Client: The target is a thioesterase family protein from Cellvibrionales, possibly a single domain of it.

Target sequence: MYSCTIRPRFNETDALGHISNTVLPSWFESARAPLFEDIIPSWTIANWPIILAHFEVDFLQQIFLGADVTITTQIQKVGNASFTVYHEAFQSNKKVAAGNAVLVFFDFKTQKTTAIPDDIRAILESNLG

Starting minibinder, 63 residues: SARIADLNKGYYLVRSPEGLRRLVGDPGFSLVDDPDVLIDEVYDPDDYRITRLSKNVFLIEER

Predicted complex (target, then binder):
Amino acid sequence: MYSCTIRPRFNETDALGHISNTVLPSWFESARAPLFEDIIPSWTIANWPIILAHFEVDFLQQIFLGADVTITTQIQKVGNASFTVYHEAFQSNKKVAAGNAVLVFFDFKTQKTTAIPDDIRAILESNLG
Amino acid sequence: SARIADLNKGYYLVRSPEGLRRLVGDPGFSLVDDPDVLIDEVYDPDDYRITRLSKNVFLIEER
């Protein structure tokens, strides 16, 4: 399981002073960084082999400025070309959001999906939650 | 539960069966030659029934 802490910013608030729901995909994207460091430790922009195919985010409670948000990340499923991550976000000991993301190995040159390389598959499968 | 997925749309907000708001996005579908490949990667047939309504529009039903 991976974990990170995010401090909400004033420019992430809506007109009512709550954190806008639309920032959660970006927060979850940031939370996946430690996972990517494990599976592709030497990545560059030129060789990045993964696309985000699909995501869902459930908004469970309002999120406020002034307290940190902790995001957990775990691997939920490993497919042939894809893996699914599951995220939970907590503020002040309350689960405020949850979501998933389907990440797919992809060749940008051919615009086609590719099977998960065996060494990466082993890391993903060892981290199934 | 069921929803209509229109792959020509970016993000959309839906209400979940529990009454919660849910944001759904399919950003990778515009990057592939054949969206059916991503449908199969995203929606496990053991968990979902997928019916294609048109070229880029799908009915998705949880089993």

Where does the binder sit?

Consultant: Along the target strand running from I51 to F59. The binder's third strand pairs with it through backbone hydrogen bonds, while two binder helices cover neighboring nonpolar target residues, including A53, V104 and F106. Every structure and binding effect we discuss is computed, not measured.

Client: The first trial combines R3→M in the binder's first strand with E41→K in its second helix. How does it fare?

Consultant: The pair is strongly disfavored by the calculation. Originally, binder R3 only grazes target H54 and E56, while E41 rests against target A81 and S82 and hydrogen bonds to S82. The variant cannot be placed reliably, so its contacts are unknown, and this trial cannot divide the blame.

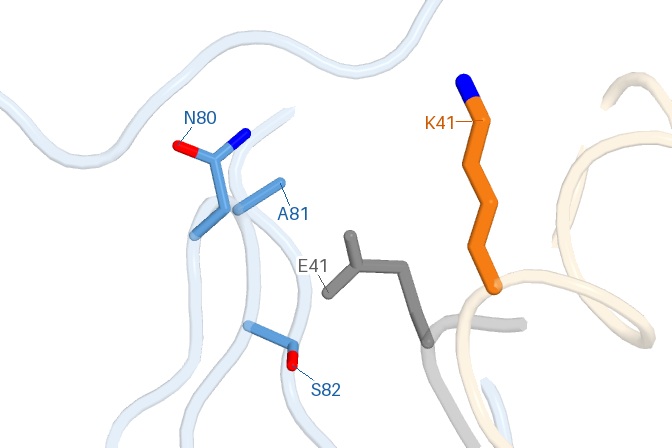
E41→K overlaid on the earlier pose near target N80, A81 and S82, with the old side chain gray, the new one orange and target residues blue. Only one of the repeated predictions is pictured each time, with dashes for its possible hydrogen bonds; a bond that most other predictions lack is treated as absent in the text.

Client: What about R22→E, in the third strand?

Consultant: It is predicted to impair binding severely. Binder R22 forms salt bridges with target E56 and D58. No dependable pose emerges for the variant, but glutamate would put a negative charge beside those acidic residues, probably turning attraction into repulsion.

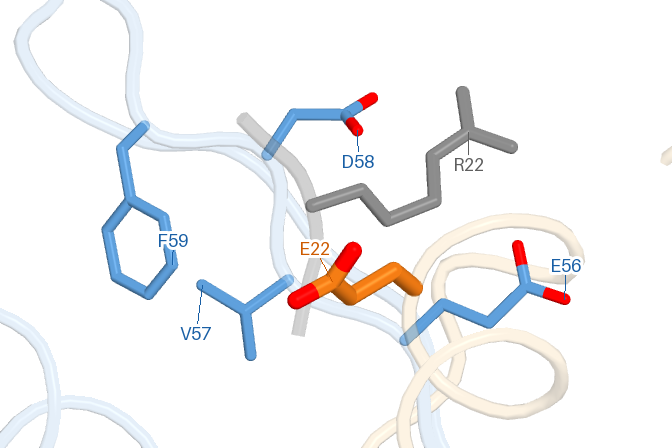
R22→E overlaid on the earlier pose beside target E56, V57, D58 and F59.

Client: And G25→E in that strand, together with G28→Y in the first helix?

Consultant: That variant is less likely to bind, by the model. Both glycines work through their backbones: G25 hydrogen bonds to target H54 and F55, and G28 to target L52. Side chains may crowd this close approach, though the new pose is uncertain and neither substitution is isolated.

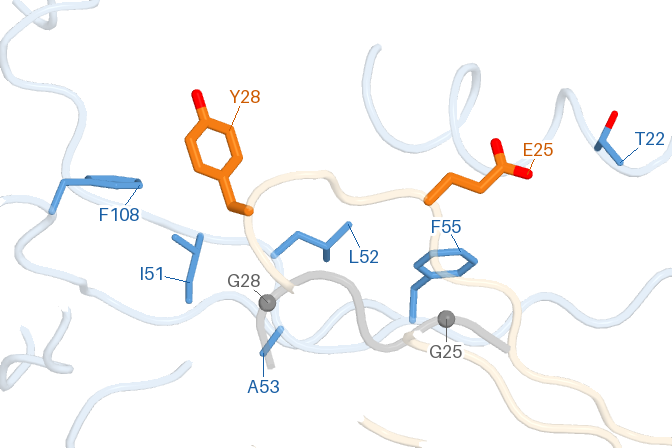
G25→E and G28→Y overlaid on the earlier pose, with target I51, L52, A53 and F55.

Client: How does V42→H do, in the second helix?

Consultant: The calculation disfavors it heavily. Binder V42 lies against target H54 and V102. Histidine is larger and more polar, so it plausibly fits that spot poorly, although there is no trustworthy pose to confirm this.

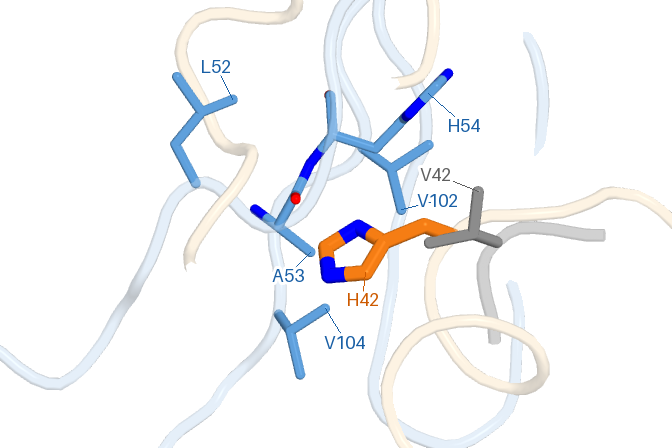
V42→H overlaid on the earlier pose near target A53, H54, V102 and V104.

Client: Next, Y11→P in the second strand comes with R21→Q in the third.

Consultant: Together they are predicted to impair binding greatly. Binder Y11 touches target F55, and the backbone of R21 pairs with target F59. The variant's placement is unresolved. Proline lacks the amide hydrogen used in strand pairing, which makes it a suspect, but the effects are not separated.

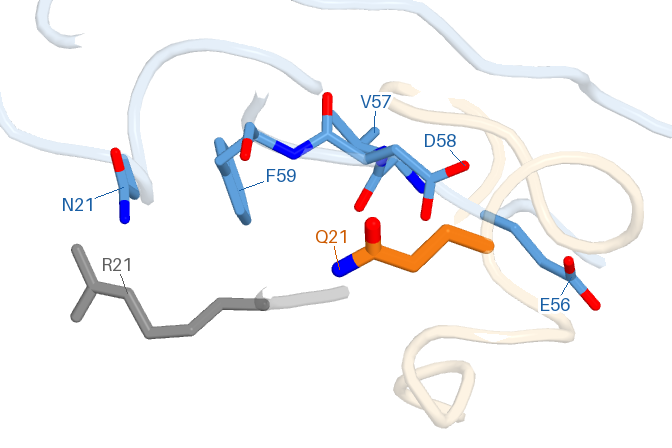
R21→Q overlaid on the earlier pose near target N21, D58 and F59.

Client: What happens with A5→V, in the first strand, plus G25→E?

Consultant: By the model, this design is far less likely to bind. Binder A5 has no lasting target contact, whereas G25 bonds to target H54 and F55, and the variant finds no reliable pose. Both pairs containing G25→E lose, which suggests that glutamate disturbs the strand pairing without proving it.

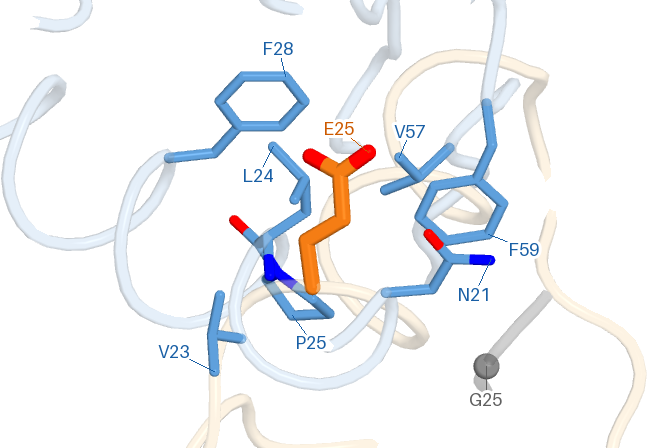
G25→E overlaid on the earlier pose, with target P25, F28, V57 and F59.

Client: And E41→K alone?

Consultant: It is strongly disfavored by the calculation. Where glutamate contacts target A81 and S82, lysine leaves the binder without a convincing placement. This substitution could therefore account for the first trial's result, although R3→M is not thereby cleared.

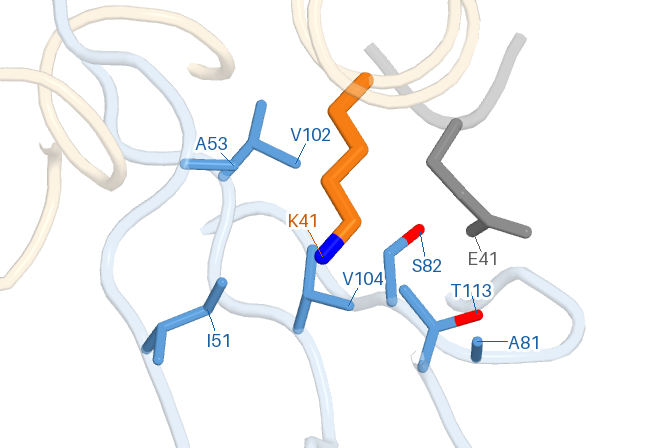
E41→K overlaid on the earlier pose near target A81, S82, V102 and V104.

Client: What does E41→R do?

Consultant: It too is predicted to impair binding sharply. No credible pose shows what replaces the glutamate's hydrogen bonds to target S82. Lysine and arginine are both long and positively charged, and either property might be unwelcome here.

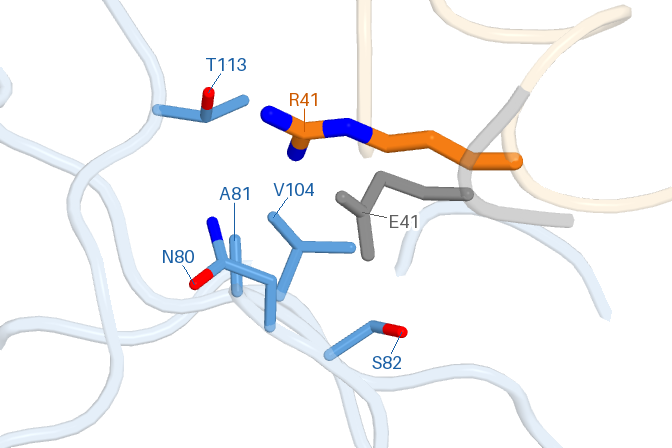
E41→R overlaid on the earlier pose near target A81, S82, V104 and T113.

Client: And E41→T?

Consultant: This is favored by the calculation, and it replaces the starting design as the running best. Threonine gives up target A81 and S82 and settles against target V104, while binder Y43 gains a hydrogen bond to target H54. The bonds to S82 are evidently dispensable. A short, branched side chain seems to suit this partly nonpolar spot better than a long, charged one.

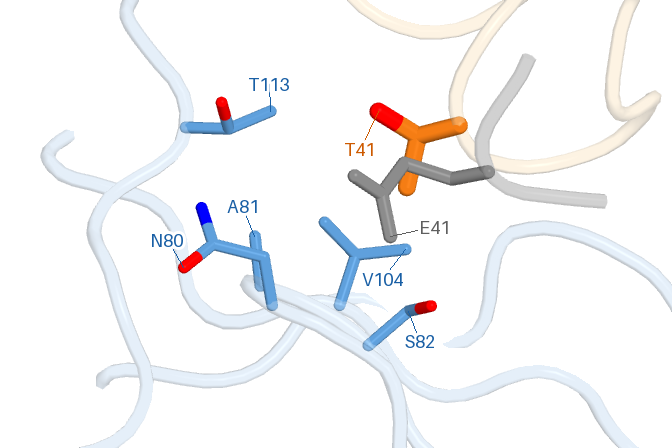
E41→T with target A81, S82, V104 and T113.

Client: With T41 carried forward, what comes of G28→M?

Consultant: Binding becomes much less likely, by the model. Binder G28 makes a backbone hydrogen bond with target L52, and the methionine variant cannot be positioned with confidence. The likely reading is that this close approach needs glycine's small size or backbone freedom.

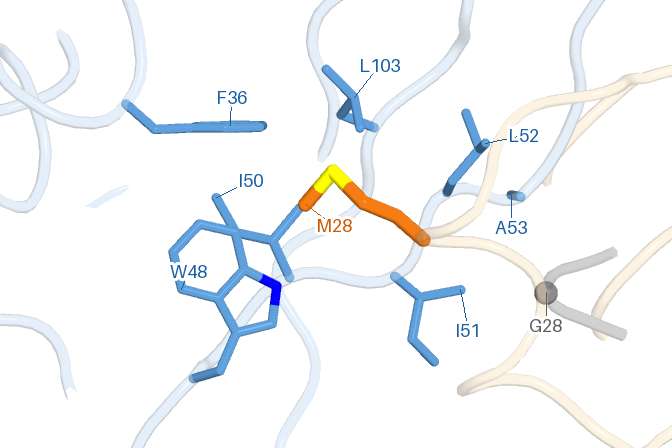
G28→M overlaid on the earlier pose near target I50, I51, L52 and A53.

Client: How about R21→Q with D26→Y, in the loop after the third strand?

Consultant: The pair is predicted to improve binding, and both join the running best. Binder Q21 keeps the backbone bond to target F59, leans against that residue and adds a hydrogen bond to target N21. Binder Y26 rests on target H54, replacing the aspartate's hydrogen bond with an aromatic contact.

Elsewhere, binder R3 gains a salt bridge with target E56, Y11 meets target P25 and F29 meets target A53, while Y43 loses its bond to target H54. Neither substitution earns the credit alone, but glutamine's acceptability here adds to the suspicion on Y11→P earlier.

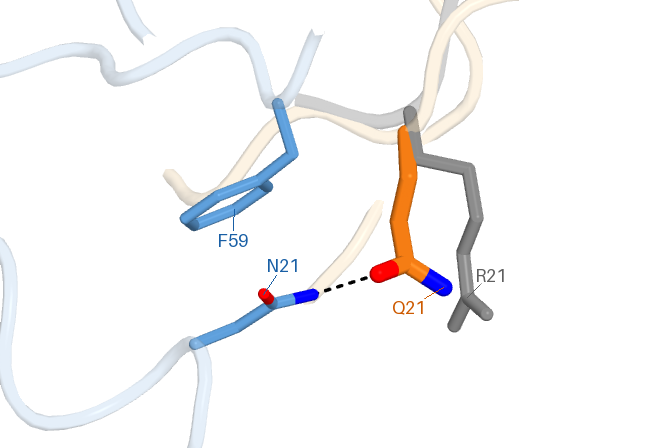
R21→Q with target N21 and F59.

Client: What about D33→K, in the loop between the helices?

Consultant: Predicted binding is essentially unchanged, so the running best keeps D33. Either residue touches target Q111 and hydrogen bonds to it through the backbone. That bond needs no particular side chain, which may be why reversing the charge matters so little.

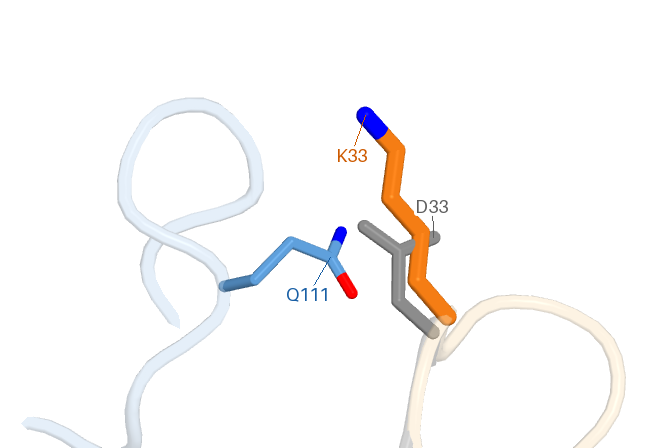
D33→K with target Q111.

Client: And Y11→R combined with Q21→E?

Consultant: The calculation has no real preference, and neither is carried forward. Binder R11 touches target P25 and F55 as tyrosine does, and E21 retains glutamine's contacts with target N21 and F59. Binder V42 also picks up target A53. Arginine's hydrocarbon stretch can presumably stand in for the ring, and glutamate, like glutamine, can accept a hydrogen bond, though opposing effects could be cancelling.

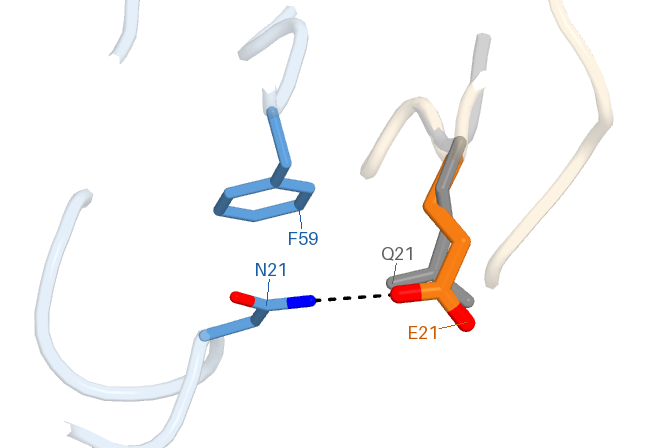
Q21→E with target N21 and F59.

Client: How does Y11→M fare?

Consultant: It is more likely to bind, by the model, and becomes the running best. Methionine keeps the contact with target F55 and trades target P25 for T22, while binder L20 gains a contact with target D58. A flexible, nonpolar side chain may adapt better than a rigid ring where the target's helix and strand meet.

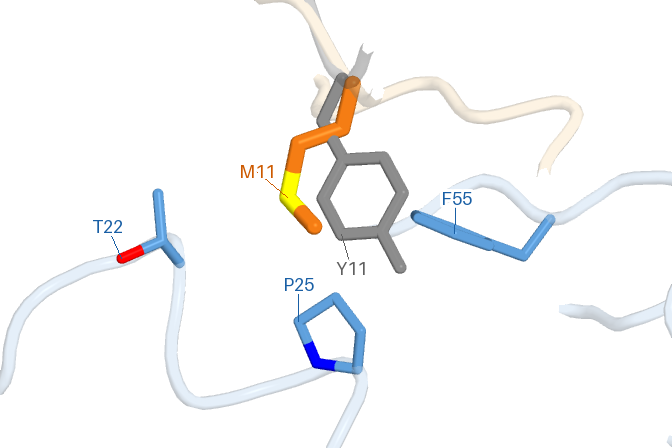
Y11→M with target T22, P25 and F55.

Client: On that design, what does P27→A do in the first helix?

Consultant: It is predicted to impair binding greatly. Proline lies against target L52 and F55. Alanine keeps L52 and adds a backbone bond with target A53, but loses F55. Target A53 also exchanges its contact with binder L38 for one with V42. The new bond apparently cannot make up for proline's nonpolar ring or its rigidity.

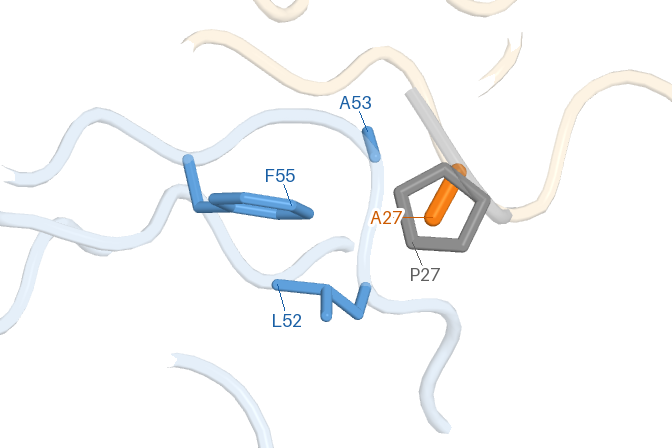
P27→A with target L52, A53 and F55.

Client: And Q21→G?

Consultant: The calculation disfavors it. Glycine preserves the backbone bond with target F59 but loses the hydrogen bond to target N21. Binder L13 and L20 gain contacts with target F59, and L20 leaves target D58. The missing bond and glycine's flexibility within a strand could both contribute.

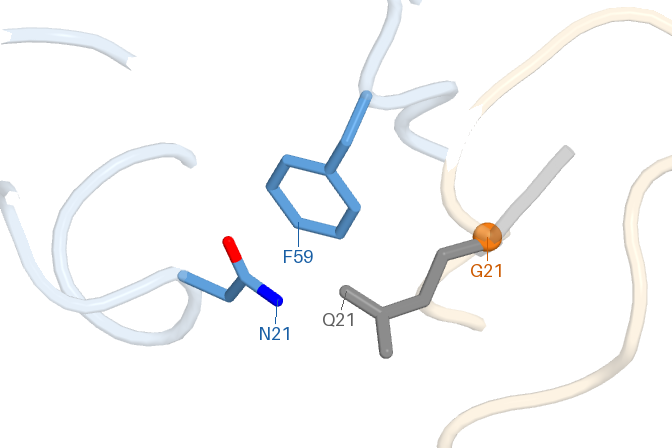
Q21→G with target N21 and F59.

Client: What of Q21→S with Y43→A, in the loop after the second helix?

Consultant: That combination is much less likely to bind, by the model. Serine keeps the backbone bond to target F59 but not the bond to target N21, and alanine loses tyrosine's glancing touch on target H54. Binder L20 leaves target D58 and L60, and L38 leaves target A53, although T41 gains target S82. Either substitution could be responsible.

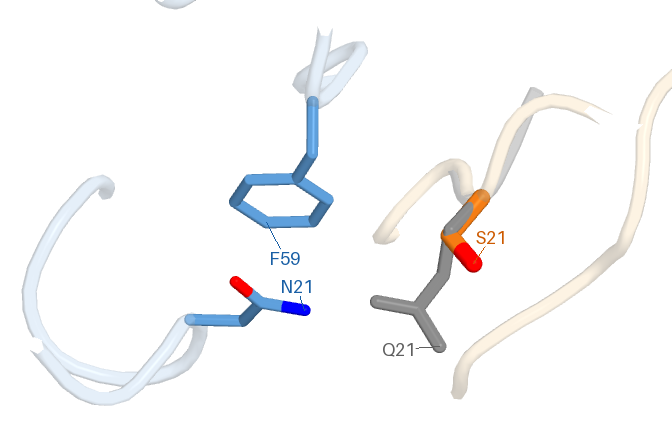
Q21→S with target N21 and F59.

Client: And Y43→F by itself?

Consultant: It is heavily disfavored by the calculation. Tyrosine only brushes target H54, and phenylalanine makes no persistent contact. Farther away, binder M11 loses target T22, and L20 loses target D58 and L60. The hydroxyl seems to matter, but the local contacts do not explain so large an effect.

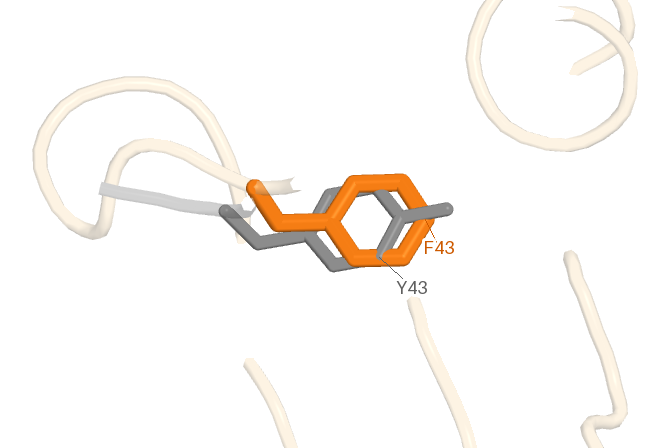
Y43→F with the old binder overlaid on the new pose and no target residue near enough to draw.

Client: Which design is best overall?

Consultant: The one carrying Y11→M, R21→Q, D26→Y and E41→T. By the model, it is far more likely to bind than the start, and its interface is predicted with confidence.

Its sequence: SARIADLNKGMYLVRSPEGLQRLVGYPGFSLVDDPDVLIDTVYDPDDYRITRLSKNVFLIEER

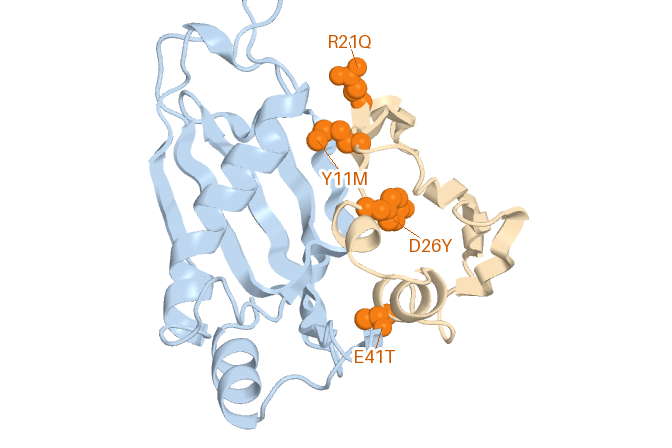
The whole final complex, with the target pale blue, the binder pale orange and side chains that differ from the start as orange spheres.

Client: So what does this target want from a binder?

Consultant: The predictions favor backbone pairing from binder positions 21, 23, 25 and 28 to target F59, V57, F55 and L52, respectively. Along that stretch, they favor glycine at 28 and probably 25, proline at 27, and arginine at 22 facing target E56 and D58. Position 21 appears best with a polar side chain that reaches target N21, such as glutamine.

Around the strand, they favor methionine at 11 against target T22 and F55, and compact threonine and valine at 41 and 42 against target V104 and H54. Tyrosine at 26 is supported only alongside Q21, tyrosine at 43 is preferred for unclear reasons, and position 33 accepts either charge.

They argue against an acid at 22, added bulk at the glycines, alanine at 27, long basic residues at 41, histidine at 42, phenylalanine at 43, very short residues at 21 and, probably, proline at 11.